Mutations in a minibinder against orotidine-5'-phosphate decarboxylase

Target, orotidine-5'-phosphate decarboxylase from a Chloroflexota bacterium: MDNTMRAYARALFQTLAMDAATVSPYLGGDSIEEFSRFEDRGVYVVCRSSNPGAEDLQHLDARGEPIFLHVAGLAEKLNRHGNIGLVVGATAPEAIADVRRASKLPFLIPGIGAQGGDLSGAVKAAWNGDRASALLSASRSIMFDRNPGRAAETLRTQINSVISTLTP

Starting minibinder, 88 residues: DPEVDKMLKQIEDLMEQLKDPNLTPEERMAILKQIAAIAQEVKRRLEEANYPPAALAIGHDGGFGIFPIEDKNGRTRMLNIMSPDALQ

Here is the predicted structure of the unmutated complex.
């Protein structure tokens, strides 16, 4: 058992009292389970990141599917406690759609705005019916704004507008 | 809420301090504890106001964010989400 991952999980969930963690799938399911064993906390497995370098490994073909889809499958298998979701970057709306077709898990979607992600496209691609199971992040535009609370309100209004077009 | 705006700016400043490569592990944890404490107060205020559940994301590309969800009773809950990379 990797004592480093166990120590990180305790630091995040017990010392810092975080509600969820974003974790890399690269070391495999046992490292992910060090976080997901905290059943009252969330774990978002990095399925497809939002950075340009995501294509270096995550899109490589393995047995007819890109690696990021295998990560989605792994996360599904590991979700014994119902506390696992997926990080799927907004800069690849096709990947968001592909992962949504393969998985009903909740999404965390980074990369809106400053990284070039399209808000409307990301919301539409991640929609899984009437469930509010996608979280969107525009942290760069919020964190560098002179008034981050106003920037967050503006983004909230834009997101709500898109969601309203998706509900009958 | 001007007080939430102030707290978010405090978190932003603290996240910027985490970028210093010369931080000791003890200094890094102290900064992270400050971020966590402020984030808990932001969470409390936004939950008390019953902020609408539509996807508000307040986050930092460096591995921390505050995210709204709707619980099974229709009430808004705020999630503090962090990457373990922030610990190193």
């Amino acid at each position: 058992m990797d004592n480093t991952m166990r120590a990180y999980a305790r630091a995040l969930f017990q010392t810092l009292a975080m509600d969820a963690a974003t974790v890399s799938p690269y070391l495999g399911g046992d490292s992910i389970e060090e976080f997901s064993r905290f059943e009252d906390r969330g774990v978002y497995v990095v399925c497809r990141s939002s950075n340009p370098g995501a294509e270096d490994l995550q899109h490589l073909d393995a047995r007819g599917e890109p690696i990021f889809l295998h990560v989605a499958g792994l996360a599904e298998k590991l979700n014994r406690h119902g506390n696992i979701g997926l990080v799927v970057g907004a800069t690849a709306p096709e990947a968001i759609a592909d992962v949504r077709r393969a998985s009903k898990l909740p999404f965390l979607i980074p990369g809106i705005g400053a990284q070039g992600g399209d808000l409307s496209g990301a919301v539409k691609a991640a929609w899984n019916g009437d469930r509010a199971s996608a979280l969107l992040s525009a942290s760069r535009s919020i964190m560098f704004d002179r008034n981050p609370g106003r920037a967050a309100e503006t983004l909230r209004t834009q997101i709500n507008s898109v969601i309203s077009t998706l509900t009958p | 809420d001007p007080e939430v705006d102030k707290m978010l700016k405090q978190i932003e400043d603290l996240m910027e301090q985490l970028k210093d490569p010369n931080l000791t592990p003890e200094e890094r944890m102290a900064i992270l504890k400050q971020i966590a404490a402020i984030a808990q107060e932001v969470k409390r205020r936004l939950e008390e106001a019953n902020y609408p559940p539509a996807a508000l994301a307040i986050g930092h590309d460096g591995g921390f964010g505050i995210f709204p969800i709707e619980d099974k009773n229709g009430r808004t809950r705020m999630l503090n989400i962090m990457s373990p990379d922030a610990l190193q």

The site was largely hydrophobic. The binder's third strand paired with the backbone of target D19, A20 and T22, and the following loop lay against target Y8, A11, L12 and F35. Its second helix covered target L16, while its second strand reached target M18, L108, L135 and S137. All structures were predicted and all binding outcomes were inferred from them, with nothing measured. Each trial mutated the best design so far, called the template, and was compared with it.

Trial 1 introduced F64N/I69E into the second strand, where F64 touched target M18 and I69 touched target L135. Predicted affinity fell. Neither new residue held a steady contact, probably because polar side chains suited these nonpolar partners poorly, although the two effects could not be separated.

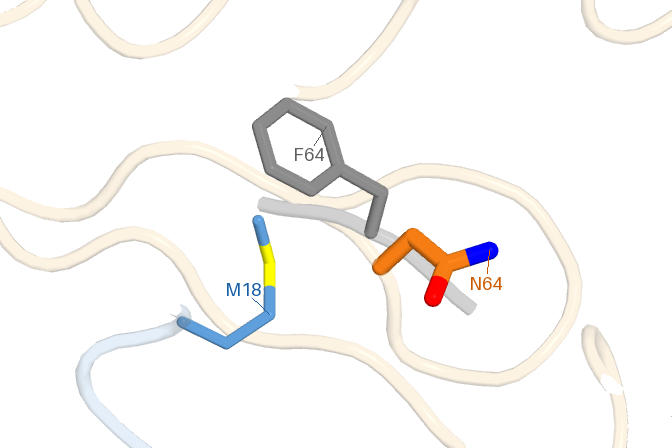
F64N beside target M18, with the old side chain in gray, the new one in orange and target residues in blue. The close-ups each come from a single predicted structure, whose polar contacts are dashed; some don't hold up in repeat predictions, and the text doesn't count them.

Trial 2 made P84M in the loop after the third strand, where the proline rested on target Y8, L12 and F35. The modelled interaction got stronger, and this variant became the template. M84 contacted target M5, Y8, V23 and F35 and formed a backbone hydrogen bond with target T22, to which binder S83 also gained a hydrogen bond. Unlike proline, methionine has a backbone NH to donate, so it may have extended the strand pairing while its longer side chain reached more hydrophobic surface.

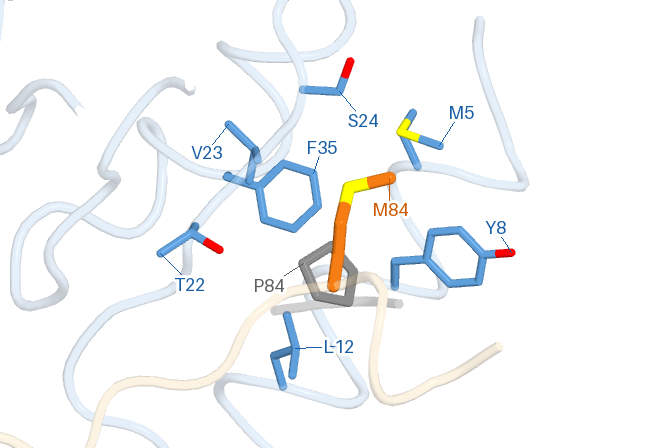
P84M among target M5, Y8, L12, T22, V23 and F35.

In trial 3, F64A removed the ring that lay against target M18. Computed binding went down sharply. A64 made no lasting contact, and binder I58 lost its packing against target M143. As a single mutation, this suggested that position 64 needed a large hydrophobic side chain to reach the target, consistent with trial 1.

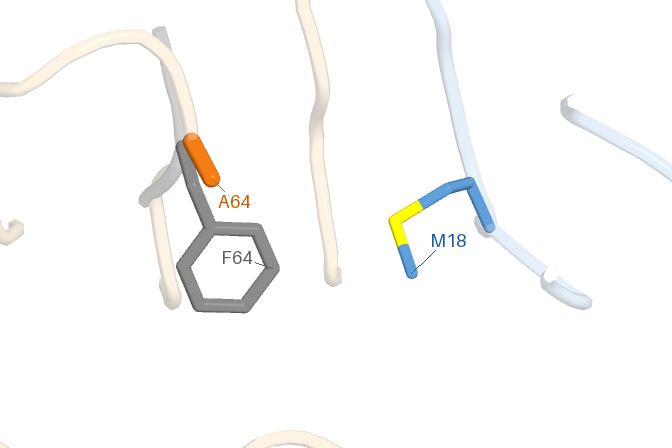
F64A beside target M18.

Trial 4 tested A54F at a loop alanine that touched target R156. The variant ranked lower. F54 found no stable partner and the binder shifted, gaining contacts with target I142, P148 and G149 but separating binder F64 from target M18 and binder I58 from target M143. The ring was probably too bulky for the original arrangement.

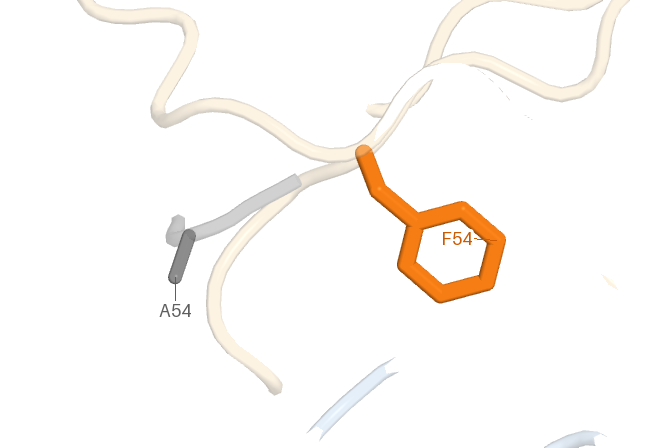
A54F, with the old binder laid onto the new pose and no target residue near enough to draw.

Trial 5 combined F67Y/M78N. In the second strand, F67 lay against target L108, L135, L136 and S137, whereas M78 in the third only grazed target D19. The pair underperformed in silico. Y67 kept only target L135 and L136, N78 still grazed D19, and the pose shifted, moving binder F64 from target M18 to M143. A hydroxyl on a mostly nonpolar patch was a plausible cause, but neither mutation was tested alone.

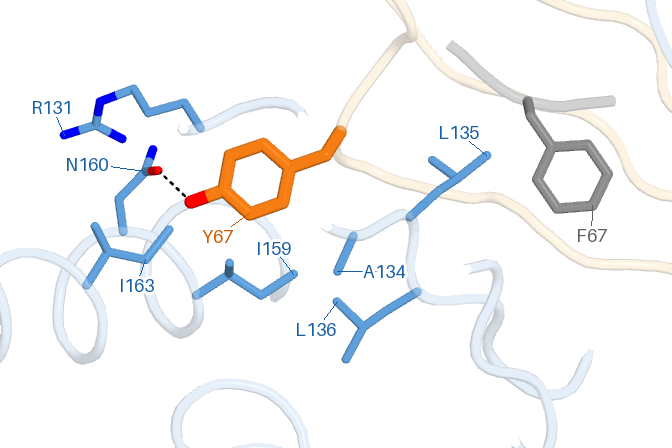
F67Y near target A134, L135, L136 and I159, with the old binder laid onto the new pose.

Trial 6 placed A36I in the second helix, where the alanine sat against target L16. Predicted affinity fell steeply. I36 touched both L16 and M18 of the target, but binder Q40 lost its hydrogen bond to the backbone of target A17, and binder I58 left target M143. The branched side chain may have wedged apart a close fit, despite reaching more of the target itself.

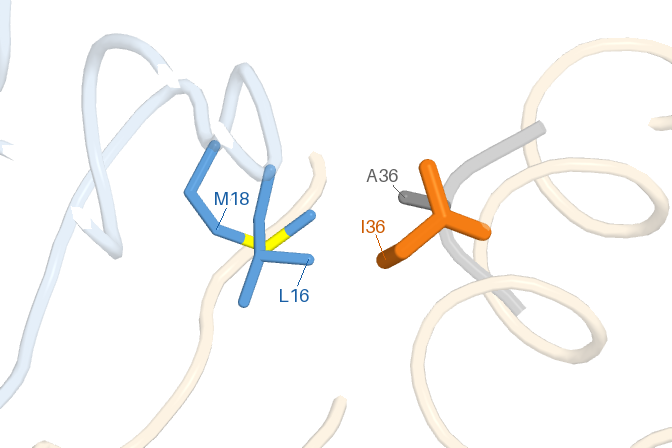
A36I beside target L16 and M18.

In trial 7, D61Y replaced a loop aspartate that brushed target Q115 and R140. The ranking hardly moved, and the template was kept. Y61 had no persistent contact, suggesting a peripheral position. The packing of binder I58 on target M143 disappeared here too, so that loss alone was unlikely to explain the earlier declines.

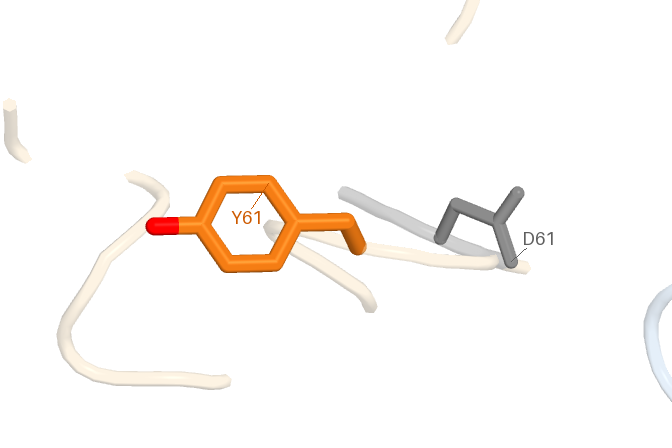
D61Y, with the old binder laid onto the new pose and no target residue within drawing range.

Trial 8 paired A55Y/M82E. The loop residue A55 lightly touched target R156 and I159, while M82 in the third strand packed against target L12 and M18 and made backbone hydrogen bonds with target A20 and T22. The variant ranked far lower. It could not be placed reliably on the target, leaving its contacts unknown. Burying a charge among hydrophobic residues was a likely penalty, though the bulky tyrosine may also have contributed.

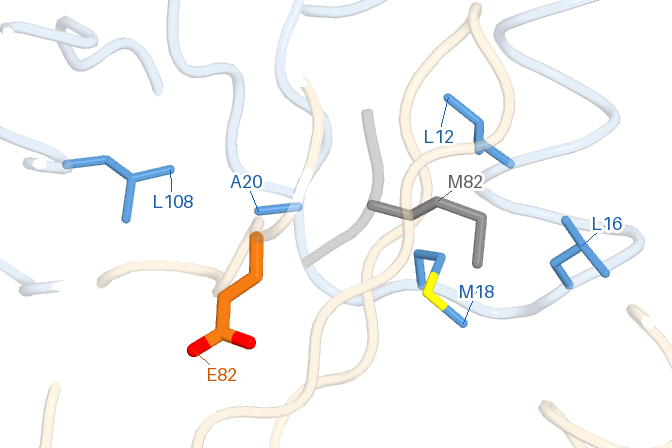
M82E among target L12, L16, M18, A20 and L108, with the variant laid onto the earlier design's pose.

Trial 9 tried D61A at the aspartate bordering target Q115 and R140. Computed binding stayed about level, and the mutation was not adopted. A61 had no steady partner, again implying that this side chain contributed little. A hydrogen bond between binder Y51 and target E153 was lost without evident cost.

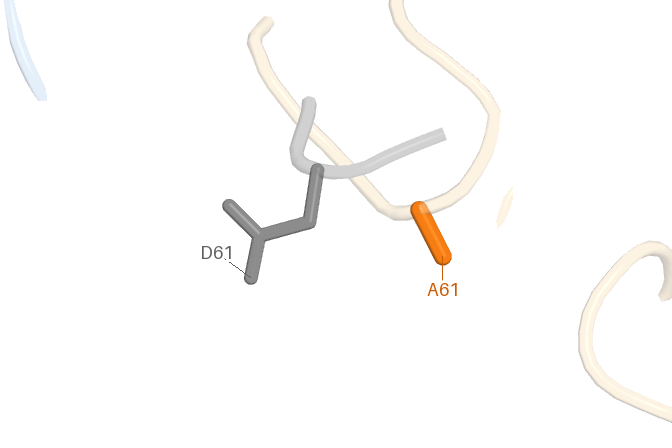
D61A, with the old binder laid onto the new pose and no target residue close enough to show.

In trial 10, M82G removed the side chain that contacted target L12 and M18. The modelled interaction got much weaker. G82 retained the backbone hydrogen bonds to target A20 and T22, so strand pairing alone appeared insufficient. Binder Y51 lost its bond to target E153, but trial 9 had tolerated that. Lost hydrophobic packing was the likelier cause, perhaps compounded by the flexibility of glycine within a strand.

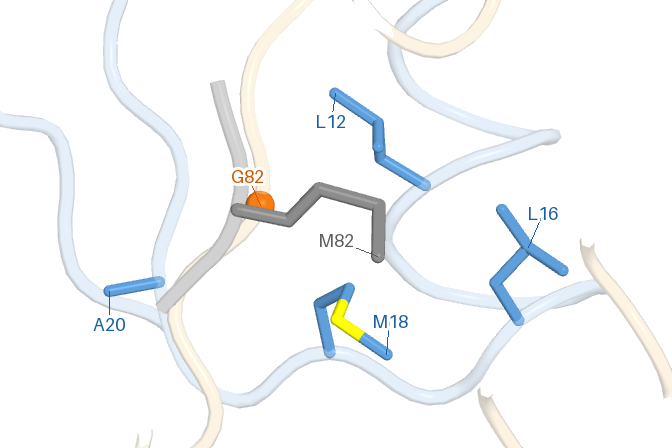
M82G among target L12, L16, M18 and A20.

Trial 11 introduced L56G/N80L. The loop residue L56 touched target A152, and N80 in the third strand lay on target M18 while hydrogen bonding through its backbone to target D19 and A20. Predicted affinity rose, and both mutations entered the template. G56 made no steady contact, and L80 kept the partners of the asparagine, so the contacts alone did not explain the gain. Leucine may have suited the nonpolar target M18 better, or glycine may have relaxed the loop, but neither could be credited separately.

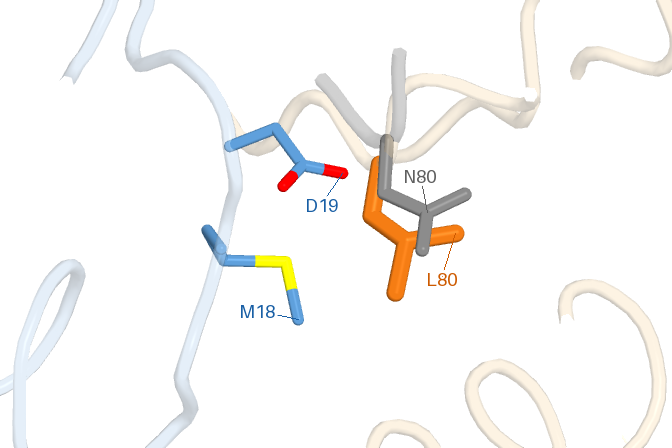
N80L beside target M18 and D19.

Trial 12 repeated D61A on the new template, where the aspartate skimmed target S139 and R140. The variant ranked about the same and was set aside. A61 packed against target R140, and binder E70 gained a salt bridge with target R131, but these contacts apparently added little.

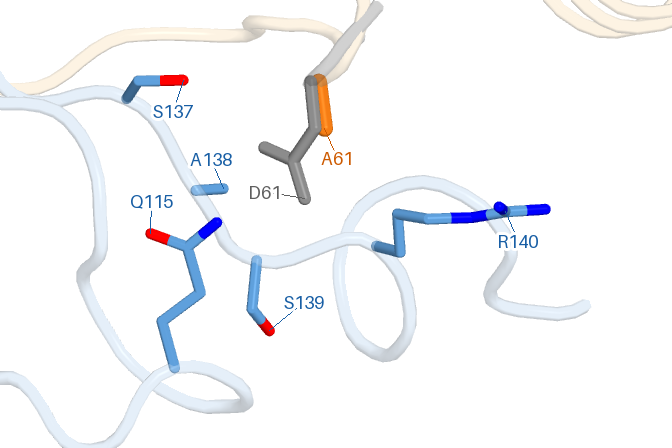
D61A near target Q115, S137, A138, S139 and R140.

Trial 13 made M78F at a third-strand residue in marginal contact with target D19. Predicted affinity was essentially unchanged, and the template stayed. F78 remained just as marginal, probably because this position offered the ring little target surface to cover.

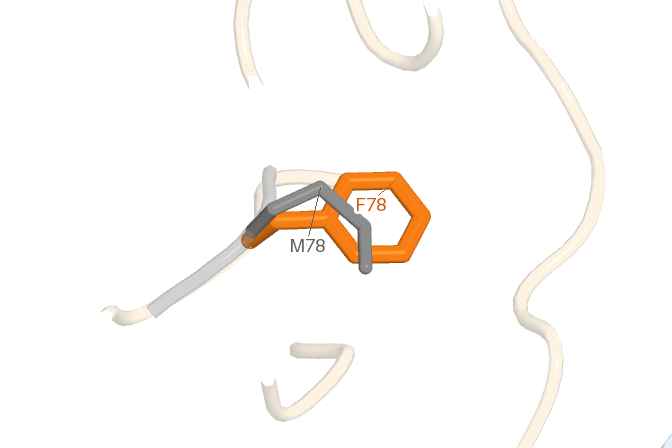
M78F, with no target residue near enough to draw.

In trial 14, G59S added a side chain to a first-strand glycine that grazed target M143. The modelled interaction held roughly steady, so the template was retained. S59 only brushed target S137, A138 and M143, suggesting room for a small side chain but no useful partner for its hydroxyl.

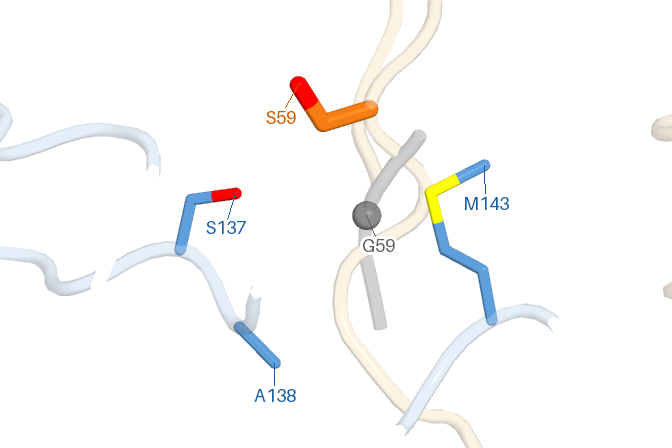
G59S near target S137, A138 and M143, with the old binder laid onto the new pose.

Trial 15 tested S83A at the third-strand serine that hydrogen bonded to target T22. It performed about as well as the template in silico and was not carried forward. A83 lightly touched target L12 and T22, and binder A57 gained a backbone hydrogen bond with target L136. Either the serine's bond mattered little or the new one offset its loss.

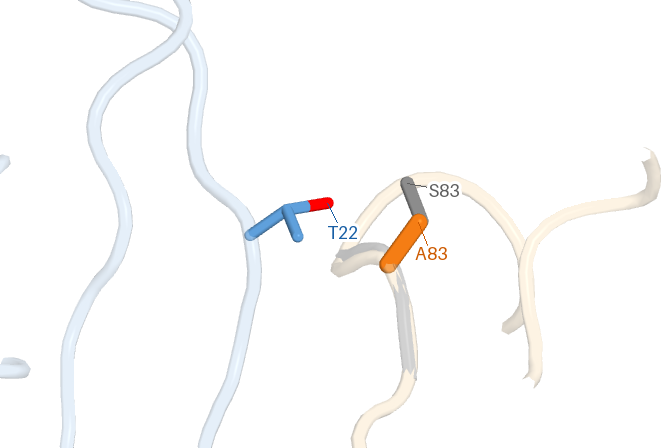
S83A beside target T22.

The best design carried L56G/N80L/P84M, ranked far higher than the start and had a confidently predicted interface.

Final sequence: DPEVDKMLKQIEDLMEQLKDPNLTPEERMAILKQIAAIAQEVKRRLEEANYPPAAGAIGHDGGFGIFPIEDKNGRTRMLLIMSMDALQ

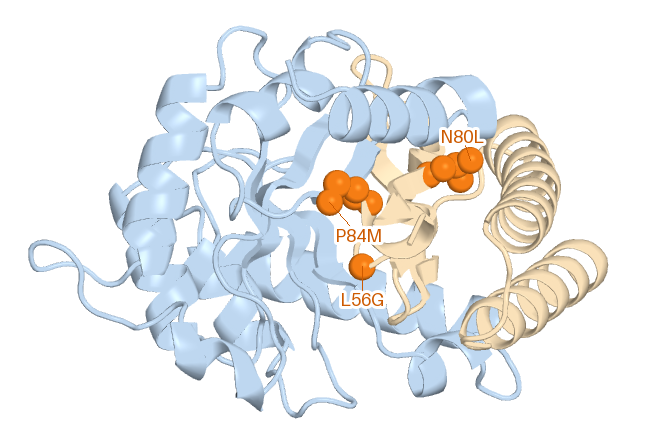
The final complex, with the target in pale blue, the binder in pale orange and side chains that differ from the start as orange spheres.

Overall, the predictions favored a binder whose positions 80, 82 and 84 paired with the backbone of target D19, A20 and T22 while presenting hydrophobic side chains. Methionine was preferred at 82, against target L12 and M18, and at 84, against target M5, Y8 and F35. Leucine at 80 was supported only together with glycine at 56. Around this strand, the models favored a large nonpolar residue such as phenylalanine at binder position 64 over target M18, small residues at binder positions 36 and 54, and, less certainly, phenylalanine at 67 against target L108 and L135. Binder positions 59, 61, 78 and 83 tolerated the single mutations tried without benefit. The predictions argued against stripping the side chains at 64 or 82, adding bulk at 36 or 54 and, on the evidence of paired mutations, placing polar or charged groups on the target's hydrophobic patches.